# Designing a minibinder against ribulose-phosphate 3-epimerase

Target, ribulose-phosphate 3-epimerase from Eubacteriales: MIKTSASLLACDLADISGELSRCKAANVDWIHFDVMDGAFVDQITYGSPVLKCVRRATDMFLDVHLMVNDPASQIKFFAEAGADLISFHLESRSDARKTLELIRSFGVKSALAVKPGTPIEEAFPLVELCDMVLVMTVEPGYGGQAFIPETLDKIRALRSFAGDSLDIEVDGGINGKTAPLVKEAGANVLVAGTGLFKAEDMAQANSLLKAPQKGQA

Starting minibinder, 63 residues: MSEAERAIRNSPKFQYKILRLVAKYAINQEEMREAAREYAKAPEEEKYDVLMGYLKKFIAQQQ

The site combines a hydrophobic patch (target F124, P125, L126 and F161) with an acidic pair (E121 and E122). Target L90, D95, A96 and P119 also take part. The binder's second helix lays Y16, L19, R20 and A23 against the patch, while its third presents Q29, M32, R33, A36, R37, Y39 and A40. All structures and binding changes here are computational predictions, not measurements.

## 1. R20K

Lysine in place of R20, in the binder's second helix, is predicted to improve binding. Both side chains are positive and both rest against target F161, so the contacts do not explain the gain. R20K is carried forward.

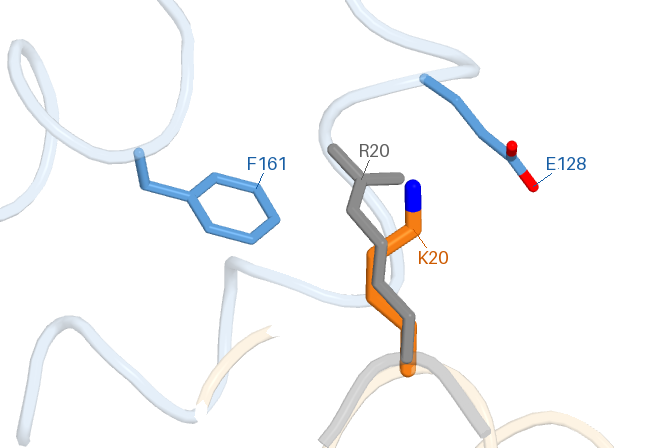
R20K near target E128 and F161, with the old side chain gray, the new one orange and target residues blue. Throughout, dashed lines are the polar contacts of just the one model drawn; the text counts only contacts that most of the models share.

## 2. A40R

The third-helix replacement A40R is predicted to weaken binding severely. The alanine sits against target loop residue P119, whereas the mutant cannot be placed reliably on the target. A long, charged side chain probably does not fit where a methyl group does. A40 stays.

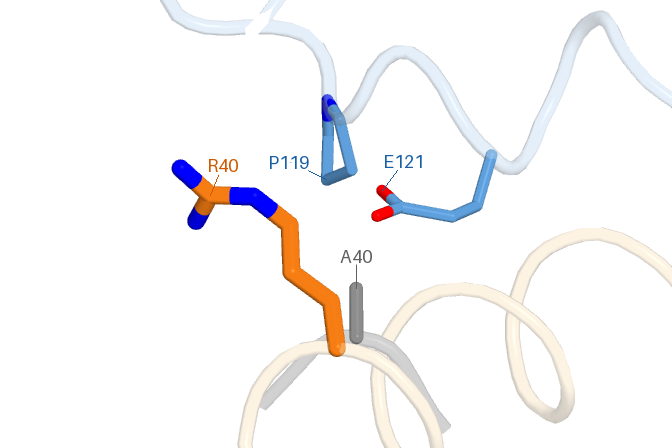
A40R beside target P119 and E121.

## 3. A7E and A40I

This mutant pairs A7E in the first helix with A40I in the third, and is far inferior by the score to the best design so far. Binder A7 has no stable contact to lose, while A40 meets target P119. No dependable bound arrangement emerges. Crowding at position 40 would fit both this result and the arginine one, although A7E may contribute.

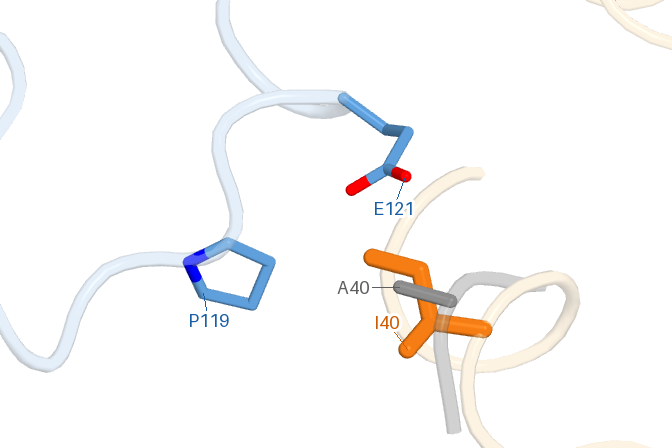
A40I with target P119 and E121.

## 4. A23L and R33S

Together, A23L in the second helix and R33S in the third are predicted to impair binding greatly. The leucine extends alanine's contact with target P125 to F124 and F161. The serine only grazes P125, giving up arginine's packing against target L90 and E122, its hydrogen bond to the L90 backbone and its salt bridge to E122.

The binder also shifts. Its Y16 reaches target A157, K20 hydrogen-bonds to the F161 backbone, and Q29 trades its bond to the A96 backbone for one to R97. Target E122 loses its contact with binder A36 and its salt bridge to R37. Losing both salt bridges plausibly outweighs the gains, but neither replacement is tested alone.

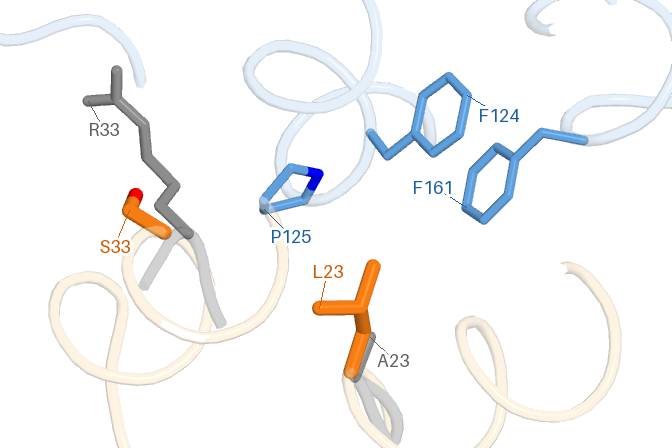
R33S and A23L near target F124, P125 and F161, with the old binder laid onto the new pose.

## 5. Q29Y

Tyrosine at third-helix position 29 is predicted to weaken binding sharply. It lies against target D95 and A96, as glutamine does, but the hydrogen bond to the A96 backbone disappears. Binder R33 also loses its packing against target E122. This suggests that the glutamine amide supplies a polar anchor that ring packing cannot replace.

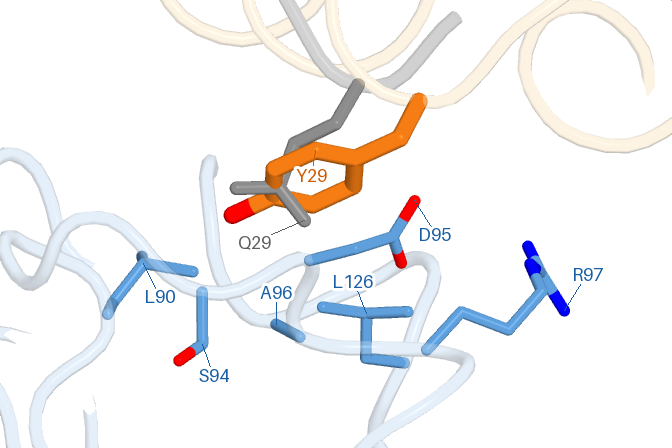
Q29Y among target L90, S94, D95, A96, R97 and L126.

## 6. A23L and R33I

Combining A23L with R33I gives a mutant that is much inferior by the score. In the best design so far, A23 touches target P125 and R33 bonds to L90 and E122; the mutant's placement is uncertain. Isoleucine, like serine, cannot form the salt bridge, which is a plausible cause. Both mutants also carry A23L, however, so the leucine could be responsible too.

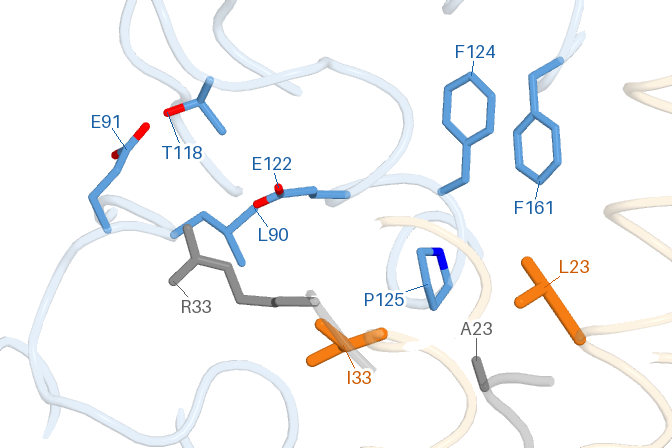
R33I and A23L with target residues including L90, E122, F124 and P125.

## 7. I8L and Y16W

I8L in the first helix and Y16W in the second are predicted to strengthen binding greatly. Position 8 makes no lasting target contact before or after. W16 keeps tyrosine's contacts with target F124 and F161 and adds S160, while binder K13 gains a hydrogen bond to the S160 backbone. The larger indole ring probably covers this aromatic patch more fully, though an indirect effect of I8L cannot be excluded. Both replacements join R20K in the best design so far.

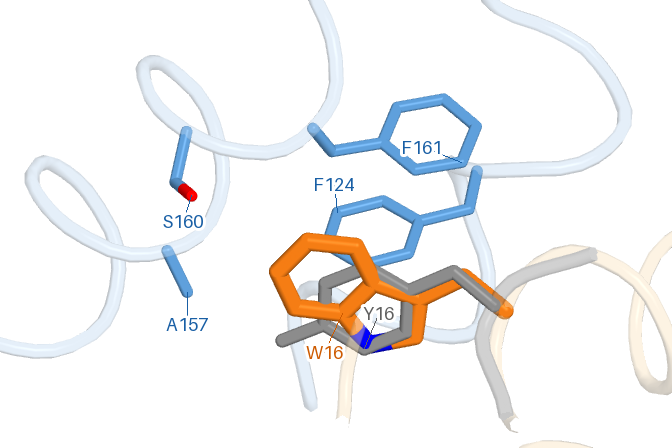
Y16W beside target F124, A157, S160 and F161.

## 8. M32Y and A36I

Two third-helix replacements, M32Y and A36I, are predicted to impair binding severely. Methionine touches target P125 and L126, whereas tyrosine touches E122 and P125. I36 adds target E121 to alanine's contact with E122. Elsewhere, binder L19 moves from target F124 to P125, R37 reaches P119, and Q29 loses its packing against D95 and A96. The added bulk may disturb how the helix sits, and neither replacement is kept.

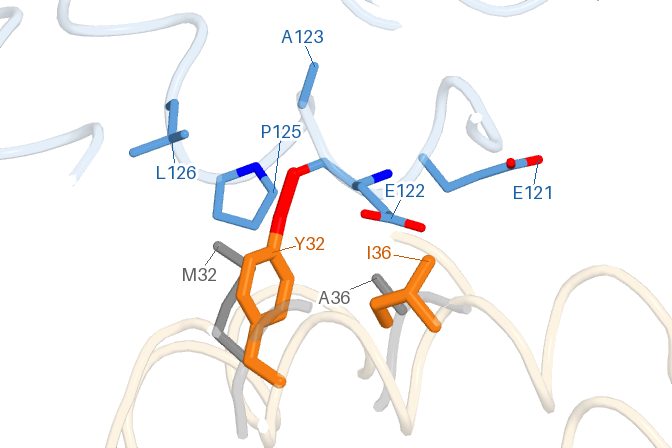
M32Y and A36I near target E121, E122, A123, P125 and L126.

## 9. W16Q and A36H

With W16Q in the second helix and A36H in the third, the mutant is far inferior by the score. W16 normally covers target F124, S160 and F161, and A36 lies against E122, but no credible complex is predicted once they are replaced. Loss of the aromatic surface, crowding by histidine, or both could account for this.

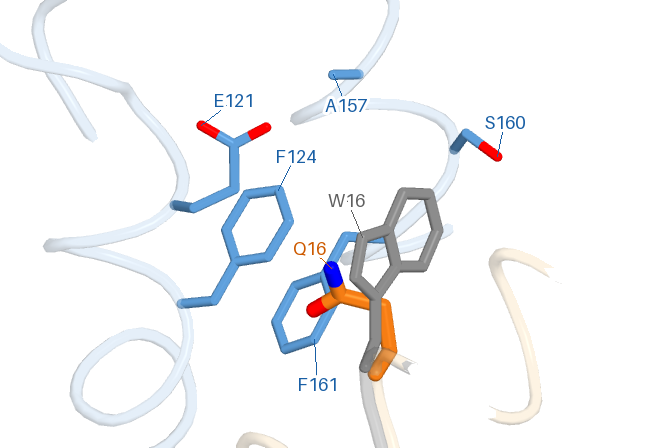
W16Q laid onto the earlier design's pose, with target E121, F124, A157, S160 and F161.

## 10. M32V and Y39N

The third-helix pair M32V and Y39N is predicted to weaken binding drastically. Beforehand, M32 reaches target P125 and L126, and Y39 leans on E121. The mutant's position is too uncertain to assign contacts. Both new side chains are shorter and may fall short of their partners, and both are generally less favorable in a helix. Their effects cannot be separated.

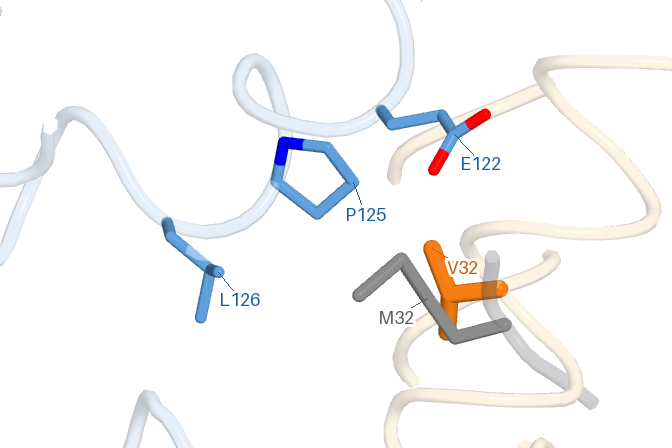
M32V laid onto the earlier design's pose, beside target E122, P125 and L126.

## 11. M32F

On its own, M32F is predicted to impair binding. Like tyrosine, phenylalanine keeps target P125 but exchanges L126 for E122. Again binder R37 gains target P119, L19 loses F124, and Q29 loses its packing against D95 and A96. The repeated pattern suggests that a rigid ring here unsettles neighboring contacts, whereas flexible methionine can reach L126 without doing so. M32 stays.

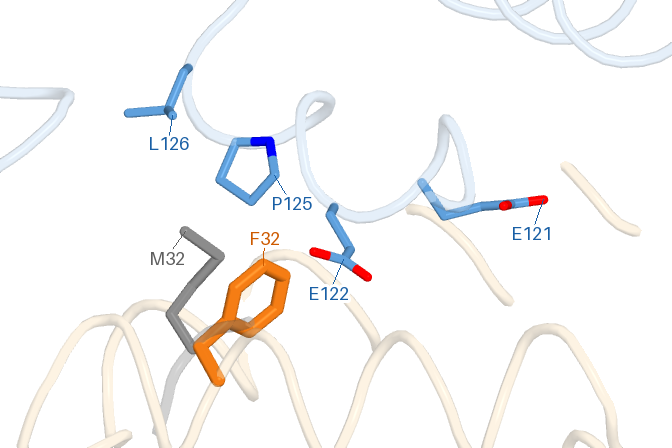
M32F with target E121, E122, P125 and L126.

## 12. Q29I and R33Y

Introducing Q29I and R33Y into the third helix is predicted to weaken binding greatly. The original residues hydrogen-bond to the target backbone at A96 and L90, respectively, and R33 pairs with E122. The mutant has no well-defined placement. Removal of these polar anchors is a likely reason, consistent with the earlier mutants at both positions.

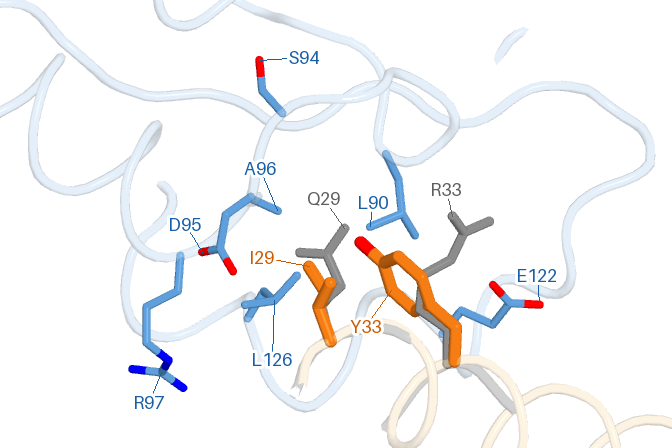
R33Y and Q29I laid onto the earlier design's pose, near target L90, D95, A96 and E122.

## 13. A36G

Glycine at third-helix position 36 is markedly inferior to alanine by the score. Alanine's methyl group rests on target E122, while glycine only brushes E121 and E122. Binder K13 also loses its hydrogen bond to target S160. Glycine probably leaves a gap and loosens the helix. Alongside the paired isoleucine and histidine replacements, this points to a narrow size preference.

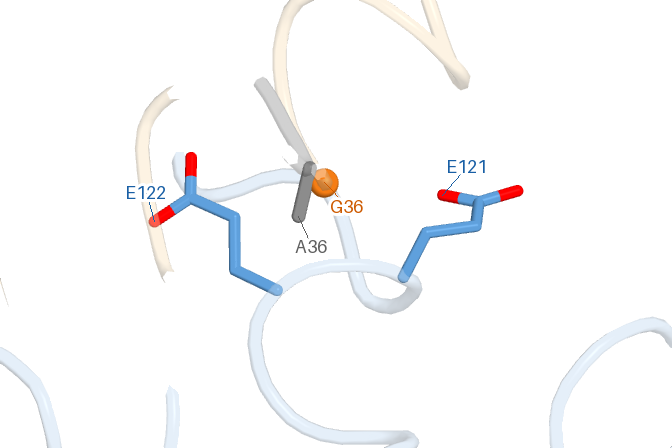
A36G next to target E121 and E122.

## 14. W16Y and K56E

Restoring tyrosine with W16Y, along with K56E in the fourth helix, is predicted to weaken binding. Y16 retains target F124 and F161 but not S160, and binder K13 loses its bond to the S160 backbone. Position 56 has no persistent target contact in either form. Since L8 is still present, the result supports a benefit from tryptophan, although the charge reversal at 56 could also matter.

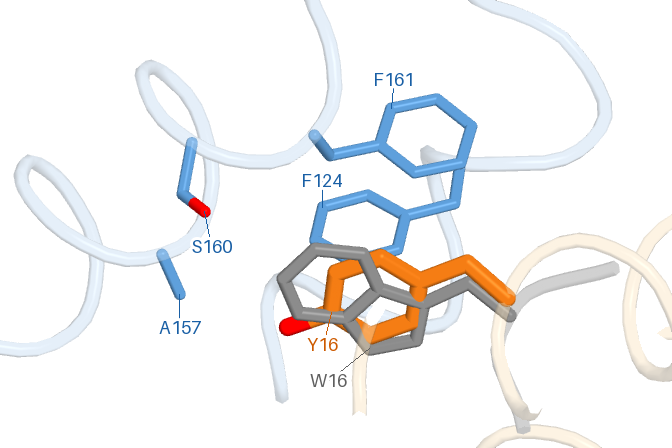
W16Y near target F124, A157, S160 and F161.

## 15. K13N and W16N

The second-helix replacements K13N and W16N are predicted to impair binding severely. They remove the lysine that bonds to target S160 and the ring that spans F124, S160 and F161, and no trustworthy bound structure results. As with glutamine at position 16, a small polar amide is probably a poor partner for two phenylalanines. The share due to K13N is unknown.

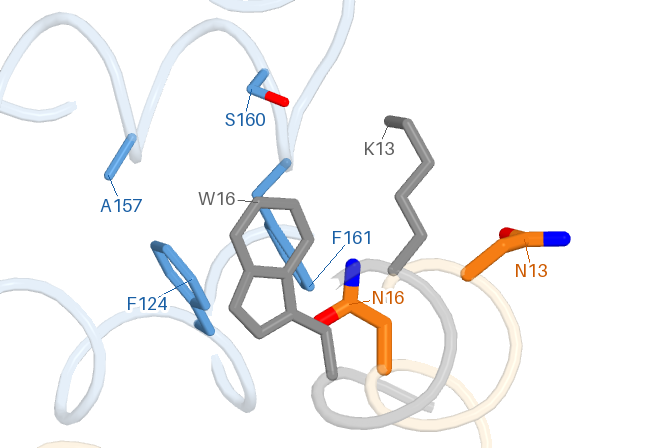
W16N and K13N with target F124, A157, S160 and F161.

## The final design and what the target favors

The overall best design carries I8L, Y16W and R20K, and is predicted to bind far more strongly than the starting one, with a confidently modelled interface.

Final sequence: MSEAERALRNSPKFQWKILKLVAKYAINQEEMREAAREYAKAPEEEKYDVLMGYLKKFIAQQQ

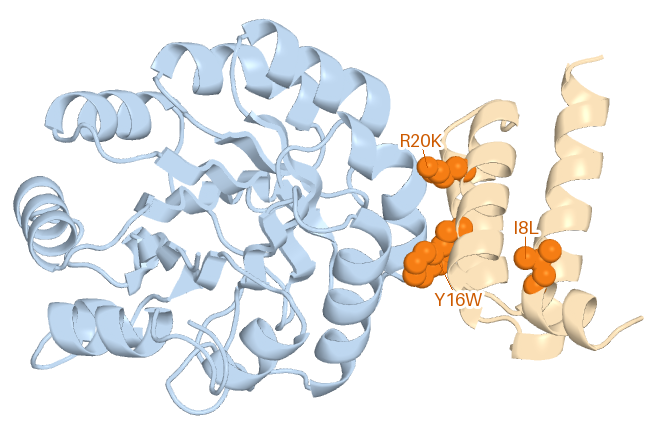
The whole final complex, with the target pale blue, the binder pale orange and side chains that differ from the start as orange spheres.

On the binder's second helix, the predictions favor a large aromatic residue at 16, preferably tryptophan, against target F124, S160 and F161, with K13 bonding to the S160 backbone. Lysine is preferred to arginine at 20. Binder L19 and A23 complete the hydrophobic contact with target F124 and P125.

On the third helix, they favor glutamine at 29 and arginine at 33 for hydrogen bonds to the target backbone, with R33 and R37 both pairing with target E122. Flexible methionine at 32 suits target P125 and L126, alanines suit the close approaches at 36 and 40, and Y39 covers target E121. Binder L19 and R37 are never varied, and positions 13, 16, 23, 33 and 39 change only in pairs, so their individual preferences are less certain.

The predictions argue against rings at 32, added bulk at 36 or 40, glycine at 36, small polar residues at 16, and giving up the polar bonds at 29 and 33 for hydrophobic packing.